Target, a bacterial nicotinamidase: MAKDALIIVDVQNDFCEGGALEVVGAAEILAIINRLMSKFELVIATQDYHPPDHCSFDLWPPHCIAGTEGAELHKGIMVDRIKHFVKKGTLENKEAYSGFQETDLSSFLKSRGVKTIYLCGLATDYCVKATALDGLTEGFKVFVILDAIRAVSKETGGAALKEMEDRGVEFVRSDSWETT

Starting design, a 69-residue minibinder: GKYMLTRELAKAYYRLLPPGRRPFLIVRKIPDGHKVILKFSPDFSPEEREQTRRDLAEIFPDIAEWELQ

Computed backbone of the complex, before any changes:
Amino acid sequence: MAKDALIIVDVQNDFCEGGALEVVGAAEILAIINRLMSKFELVIATQDYHPPDHCSFDLWPPHCIAGTEGAELHKGIMVDRIKHFVKKGTLENKEAYSGFQETDLSSFLKSRGVKTIYLCGLATDYCVKATALDGLTEGFKVFVILDAIRAVSKETGGAALKEMEDRGVEFVRSDSWETT
Amino acid sequence: GKYMLTRELAKAYYRLLPPGRRPFLIVRKIPDGHKVILKFSPDFSPEEREQTRRDLAEIFPDIAEWELQ
Repeated sequence: MAKDALIIVDVQNDFCEGGALEVVGAAEILAIINRLMSKFELVIATQDYHPPDHCSFDLWPPHCIAGTEGAELHKGIMVDRIKHFVKKGTLENKEAYSGFQETDLSSFLKSRGVKTIYLCGLATDYCVKATALDGLTEGFKVFVILDAIRAVSKETGGAALKEMEDRGVEFVRSDSWETT
Repeated sequence: GKYMLTRELAKAYYRLLPPGRRPFLIVRKIPDGHKVILKFSPDFSPEEREQTRRDLAEIFPDIAEWELQ
């Protein structure tokens, strides 16, 4: 039974360089995430997986449309270690920043005996934050891996880190695993 | 551009095909415009694949090239 899980949030082509809704520096976390996966028995990935008329497209450019290249995990992610894939934002009229929203993520983690989740991926200020806060609500201990996240903007990213910290999210760096 | 074309193509085949029978969509820019690749599940006959292409091509007459897989 896995006590800890790594959750790779939305590291998809459309959020990376050249994608429809690019996050600056997204490519920089790929190698870090691949290294992190070797430290965990249980690794999950979340994906935005939108219908083409999804409500989020009122606010964001069309992105991560189900069954398109934009919705695929970036090719730089080594998928062999990923045990479970969580598709979110699949309902036309419901935004889902959080990997827990309208998905099997909570039940999957609890069925595996998970108590602590570690988050990495994109974007700090939206899907990472929302998943972290929902993780706390679902009763998990939550860590965010600071060097393995990237924000849409400096301002919203900084505010997201503060909100997560104020709510009880804890922070680590990927290389801190080497000292324990 | 490519991302709006991707959205409009997906909107069209969402109307034409039920969940579970929708193709994987690839859009490539080429010198003469765009190439569209549709990857179908194995249960599509060649005839069904060509009918899907024809239905979409009627909606998108400016697509330069199609590939059915």

The site on the target consists mostly of loops and takes in G18 to A20, P51 to D53, F57, P62, I65 to E69, and E72. Its prolines and other nonpolar side chains offer surfaces for packing, bordered by exposed backbone and the acidic D53, E69 and E72. The starting binder meets this surface with its first helix (Y3, M4, T6, R7, A10, K11 and Y14) and its first strand (F24, L25, I26 and R28). All structures and binding outcomes here are computational predictions, and none has been measured. Each mutant is made from the running best, initially the starting design, and is compared with it.

Y14V, applied to the starting design, is predicted to yield a much looser binder. Binder Y14 extends from the helix to lie against target P51 and P52, and with valine there the model finds no reliable bound arrangement. Aromatic rings stack well on proline, and a short, branched side chain probably cannot reach this surface.

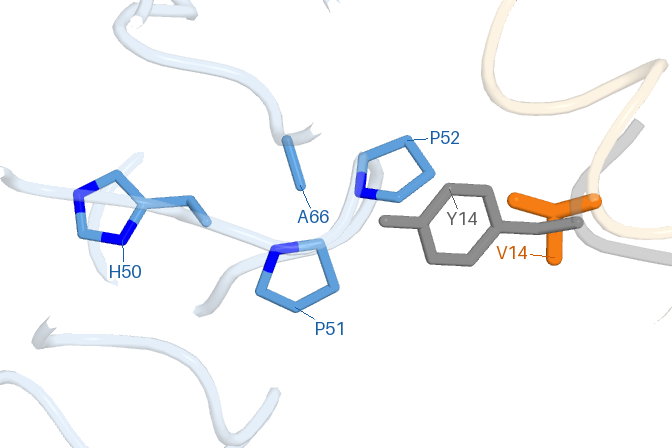
Y14V is shown with the old side chain in gray, the new one in orange, and target H50, P51, P52 and A66 in blue. Throughout, dashed lines are the polar contacts of just the one model drawn; the discussion ignores those that don't recur across predictions.

F24L is evaluated for its effect on binding, and the computed call is unfavorable. On the binder strand, F24 covers target G67, T68, E69 and E72, whereas leucine reaches only T68 and E72. Binder Y13 and L25 gain hydrogen bonds to the backbone of target G67 and E69, respectively, while binder R7 loses contact with target F57. The new bonds apparently do not make up for the lost packing.

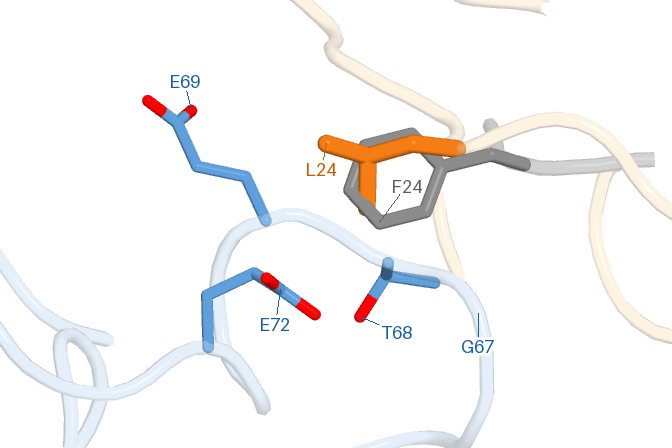
F24L is shown beside target G67, T68, E69 and E72.

According to the model, F24I likely diminishes binding by a large margin. The phenylalanine's contacts around target T68 give way to a complex that cannot be placed with confidence. Isoleucine is hydrophobic and suits strands, so this result and that for leucine suggest that the flat shape of the ring matters here.

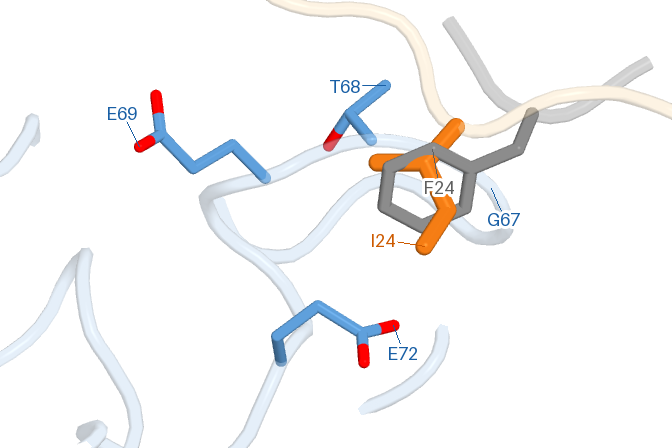
F24I is shown beside target G67, T68, E69 and E72.

Binding is evaluated for L25W, which hurts it severely in the prediction. Binder L25 rests against target T68 and makes a main-chain hydrogen bond with target G67, but the mutant has no dependable pose. The bulky indole may keep the strand from approaching closely enough for the backbones to pair.

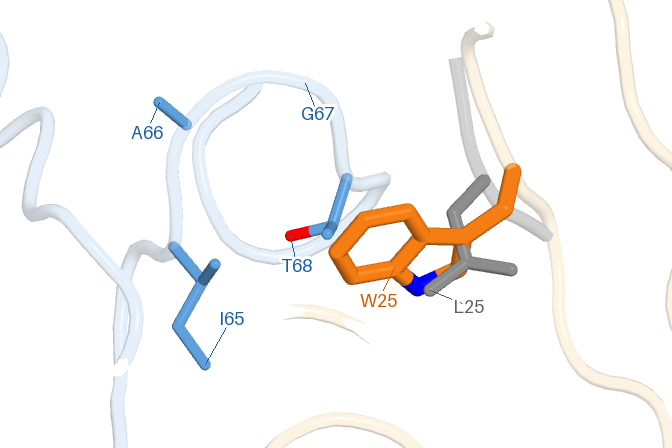
L25W is overlaid on the starting pose, with target I65, A66, G67 and T68.

Predicted binding under K11E, F24M and L25Y is greatly impaired. Binder K11 originally touches target P52 and forms a salt bridge with D53, while binder F24 and L25 hold the strand against the target loop around T68. No convincing complex emerges for the mutant. Glutamate could repel target D53, but that effect cannot be separated from the strand substitutions, and the starting design remains the running best.

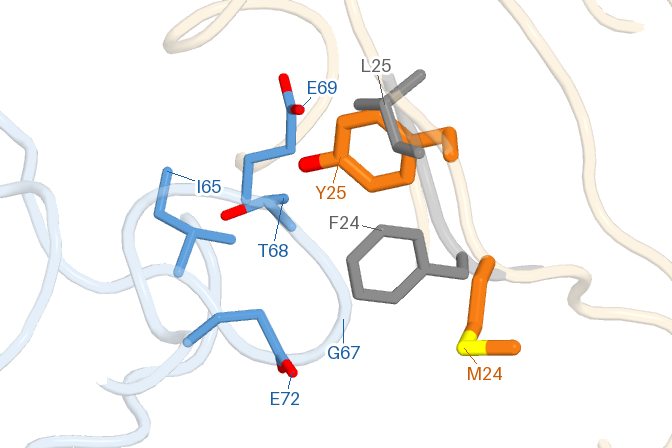
F24M and L25Y are overlaid on the starting pose, with target I65, G67, T68, E69 and E72.

Our model estimates that R7K, K11R and I26A together boost binding. Binder K7 keeps the arginine's packing against target P52, F57, P62 and I65 but lacks its hydrogen bond to the P52 backbone. Binder R11 preserves the salt bridge with target D53, and A26 still touches target E69. Elsewhere, binder L25 gains a main-chain hydrogen bond with target E69, and binder Y14 loses contact with target P51. A smaller residue at position 26 may let the strand settle closer, although no single substitution can be credited. All three are carried forward.

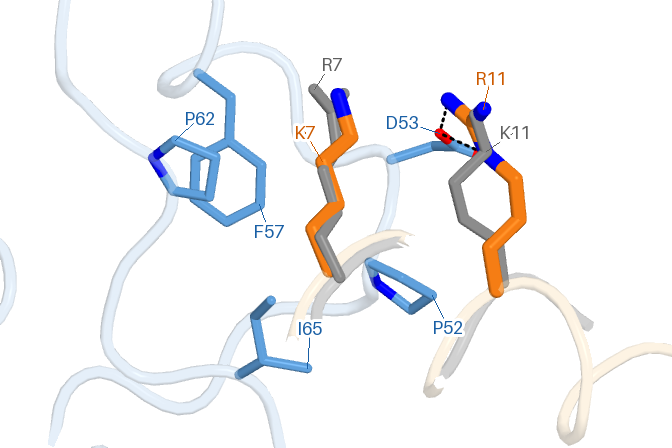
R7K and K11R are shown with target P52, D53, F57, P62 and I65.

Y3F, applied to this new running best, yields a tighter binder in the model. Near the start of the binder helix, the ring stays against target G19 and A20, while the hydrogen bond to the backbone of target G18 disappears. The contacts alone do not explain the gain, though that bond may not repay the cost of stripping water from a hydroxyl. F3 is carried forward.

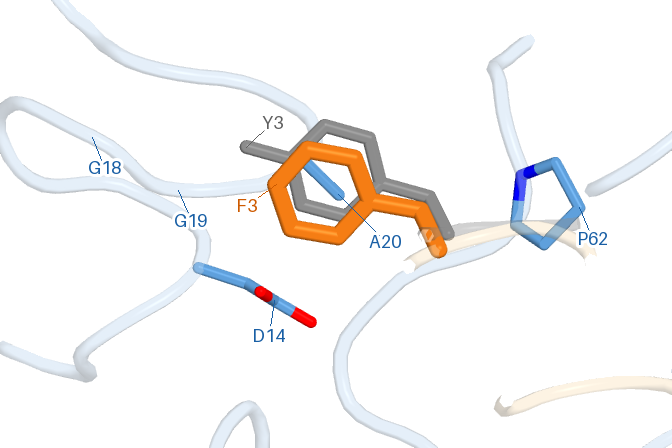
Y3F is shown with target D14, G18, G19, A20 and P62.

F3Y, Y14V and F24L are evaluated together, and the computed call is strongly unfavorable. Binder positions 3 and 14, previously on target G19, A20 and P52, no longer make any stable contact. The binder adopts a different pose, with L24 against target L36, K39, F40, Y118, V172 and S174, away from the T68 region that F24 occupied. Each introduced residue has already fared worse in a single comparison, so the move probably reflects a weakened hold on the original site.

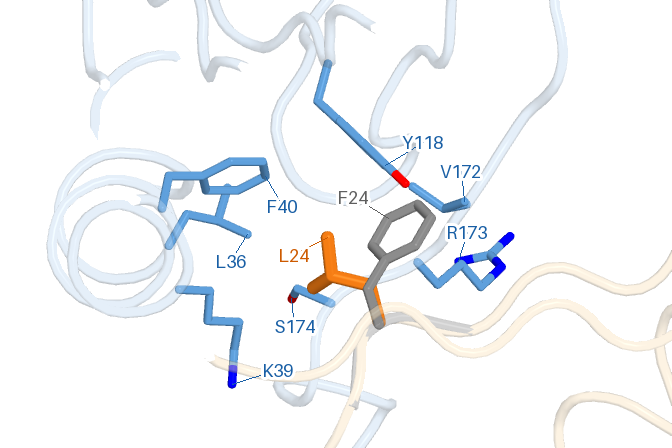
F24L is shown with the earlier binder laid onto the mutant's pose, near target L36, K39, F40, Y118, V172 and S174.

From what the model says, the combination of A10E, R11W and F24R likely diminishes binding sharply. In the running best, A10 sits against target P52, R11 pairs with target D53, and F24 lies on target T68, E69 and E72. The mutant's placement is uncertain. Crowding a charge against the proline, removing the salt bridge and losing the ring could each contribute.

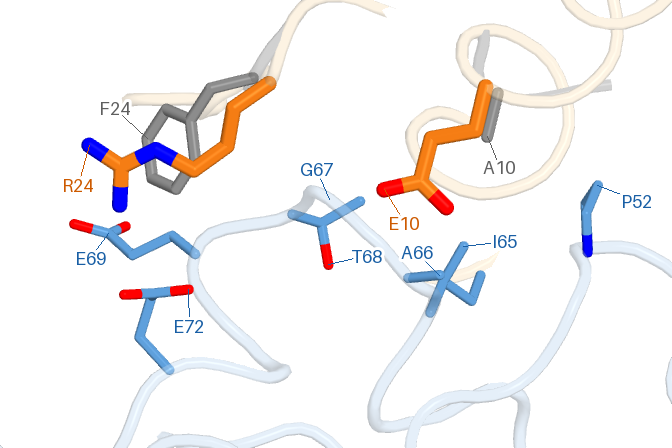
F24R and A10E are overlaid on the earlier pose, with target P52, I65 to E69, and E72.

Binding is evaluated for F3I, which is predicted to hurt it. Binder F3 lies across target G19 and A20, whereas isoleucine keeps A20 and exchanges G19 for P62. Glycine leaves the backbone exposed, and a flat ring probably covers it better than a branched aliphatic group does.

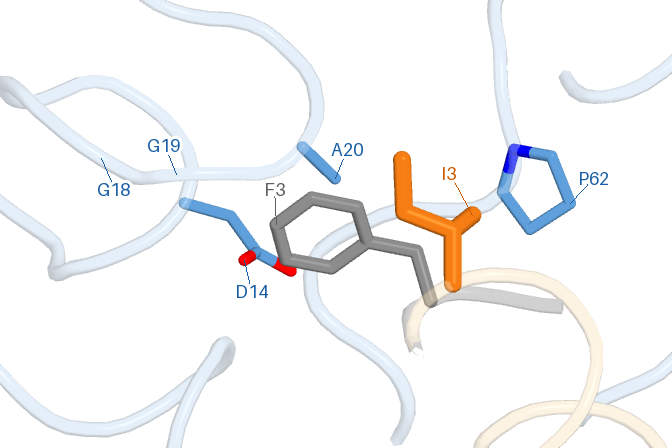
F3I is shown with target D14, G18, G19, A20 and P62.

Modelled binding under F3L, K7Q and Y14V is severely impaired. These helix positions had engaged target G19 and A20, the patch formed by P52, P62 and I65, and P52, respectively. No trustworthy pose remains. Y14V was very damaging in the starting design and may suffice to explain the loss, so little can be inferred about the other two substitutions.

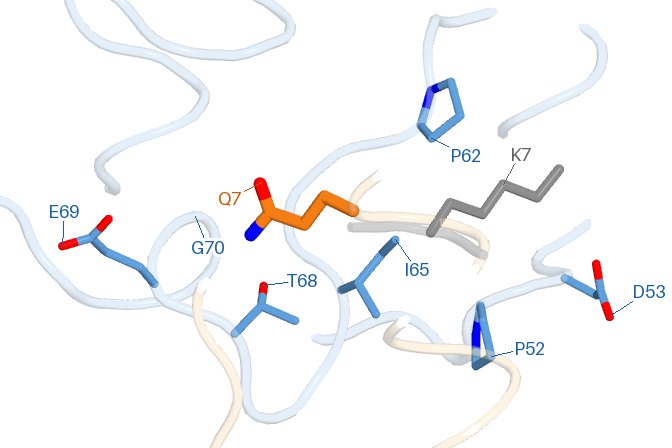
K7Q is overlaid on the earlier pose, with target P52, D53, P62, I65, T68 and E69.

Our model estimates that Y14V alone greatly diminishes binding of the running best. Binder Y14 now touches only target P52, yet valine again leaves the complex without a well-defined arrangement. The substitutions retained so far do not appear to relieve the need for a large side chain here.

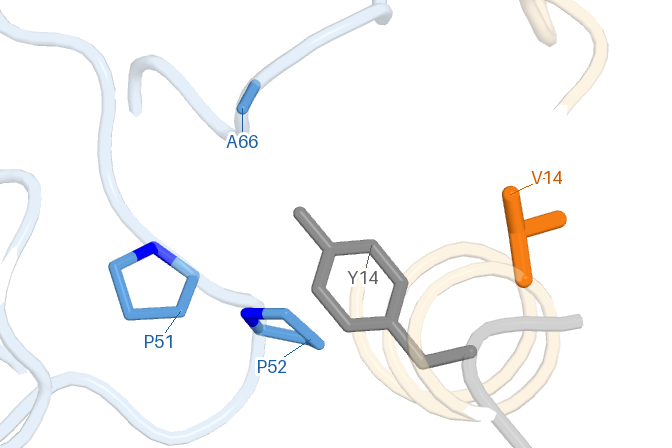
Y14V is overlaid on the earlier pose, with target P51, P52 and A66.

K7R, F24W and A26K, applied together, are expected to yield a far looser binder. Beforehand, binder K7 contacts target P52, P62 and I65, and binder F24 and A26 both meet target E69. Afterwards, the model cannot settle on a pose. Arginine was accommodated at position 7 in the starting design, which casts suspicion on the enlarged strand residues without isolating either.

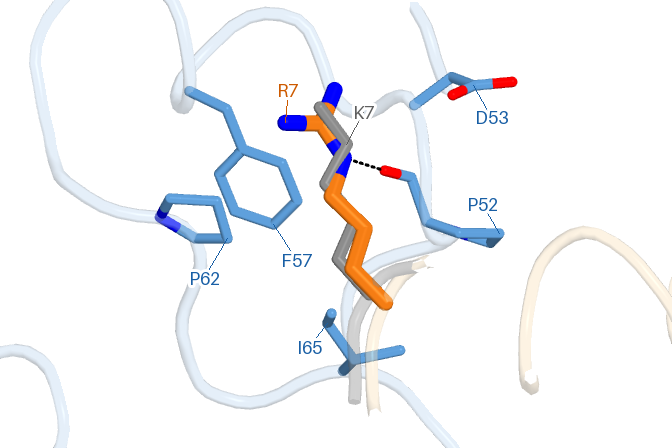
K7R is shown with target P52, D53, F57, P62 and I65.

F3Y, F24T and A26L are evaluated as a set, and the predicted effect is strongly unfavorable. The former contacts with target G19 and A20 and with T68, E69 and E72 cannot be followed, because the mutant is not reliably positioned. Restoring the hydroxyl, removing the strand's ring and enlarging binder position 26 may all play a part.

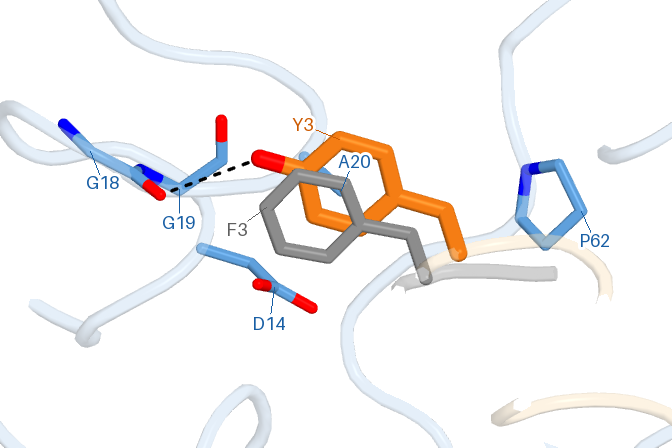
F3Y is shown with target D14, G18, G19, A20 and P62.

By the model's account, K7E, R11K and A26D likely diminish binding greatly. Binder K7 and R11 had flanked target P52, with R11 bridging to D53, and binder A26 had touched target E69. The mutant gives no credible complex. Adding carboxylates near the target's acidic residues plausibly causes repulsion, although these substitutions are not tested separately.

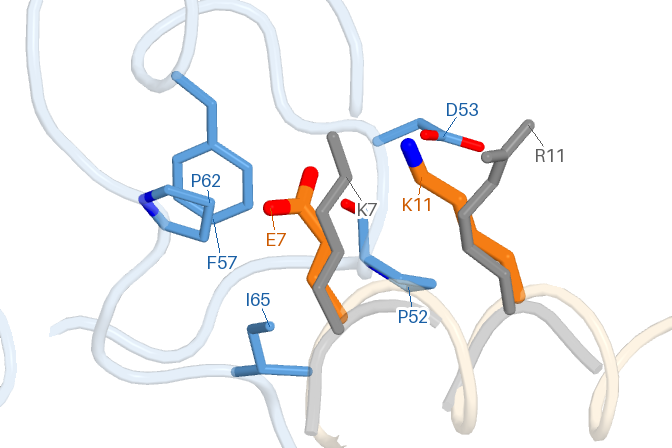
K7E and R11K are overlaid on the earlier pose, with target P52, D53, F57, P62 and I65.

Binding is evaluated for A26Y, which hurts it badly in the model. Like alanine, the tyrosine touches target E69, and it adds packing and a hydrogen bond with target E72. Meanwhile, binder F24 loses target E69 and picks up G67. The added contacts do not account for so large a loss, but one possibility is that the new ring displaces its neighbour from a better position.

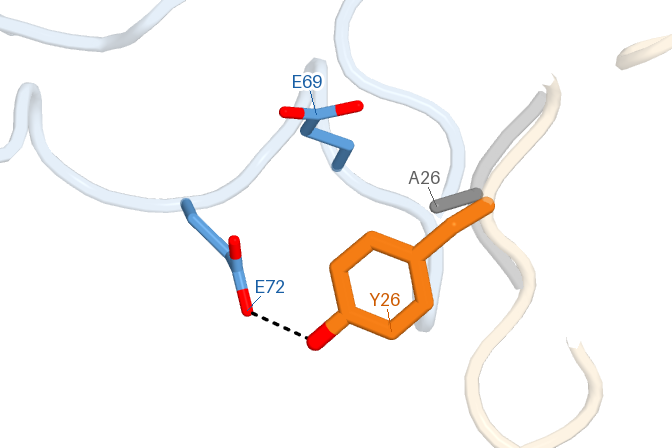
A26Y is shown with target E69 and E72.

Predicted binding under Y14W is improved. Where binder Y14 touched only target P52, tryptophan reaches P51, P52 and A66. The broader ring probably covers more of the proline surface, an interpretation that also fits the repeated losses with valine. W14 is retained.

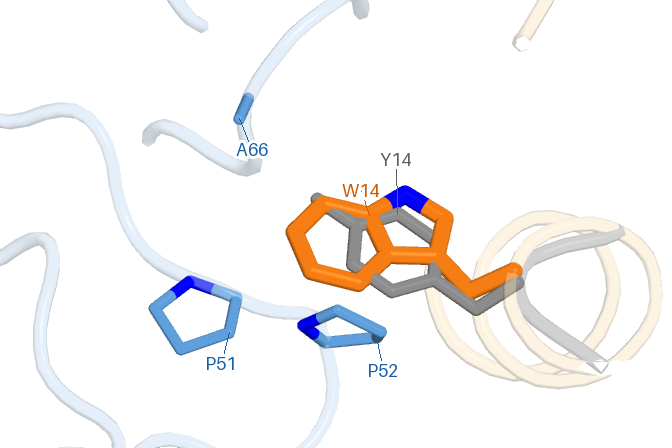
Y14W is shown with target P51, P52 and A66.

The best design overall carries Y3F, R7K, K11R, Y14W and I26A. Its interface is modelled with confidence, and it is predicted to bind far better than the starting design.

Final design: GKFMLTKELARAYWRLLPPGRRPFLAVRKIPDGHKVILKFSPDFSPEEREQTRRDLAEIFPDIAEWELQ

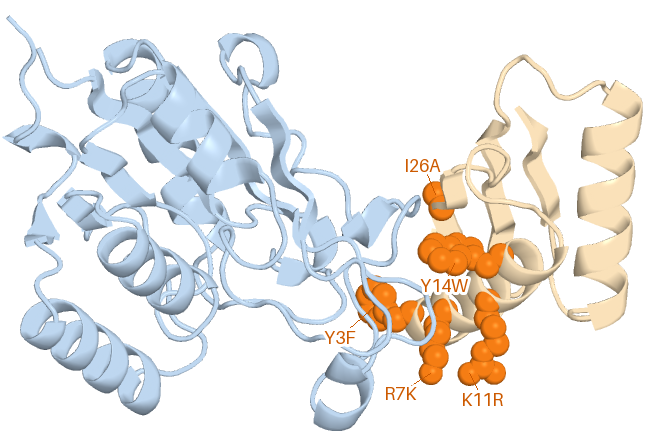
The whole final complex is shown with the target in pale blue, the binder in pale orange, and the side chains that differ from the start as orange spheres.

The predictions favor a binder that lays aromatic rings on this target's loops: phenylalanine at position 3 over target G19 and A20, tryptophan at 14 over target P51, P52 and A66, and phenylalanine at 24 over target T68, E69 and E72. Between them, the favored helix has a long, basic residue at 7 against target P52, F57, P62 and I65, and another at 11 paired with target D53. The favored strand keeps L25, whose backbone bonds to target G67 and E69, followed by a small residue at 26, although K7, R11 and A26 are supported mainly as a group. Binder T6 on target T68, A10 on target P52 and the salt bridge from R28 to target E69 persist but are not tested individually. The predictions disfavor aliphatic replacements for the three rings, a hydroxyl on the ring at position 3, and bulky aromatics at 25 or 26. With less certainty, since the evidence comes from combined substitutions, they also disfavor acidic residues at binder positions 7, 10, 11 and 26.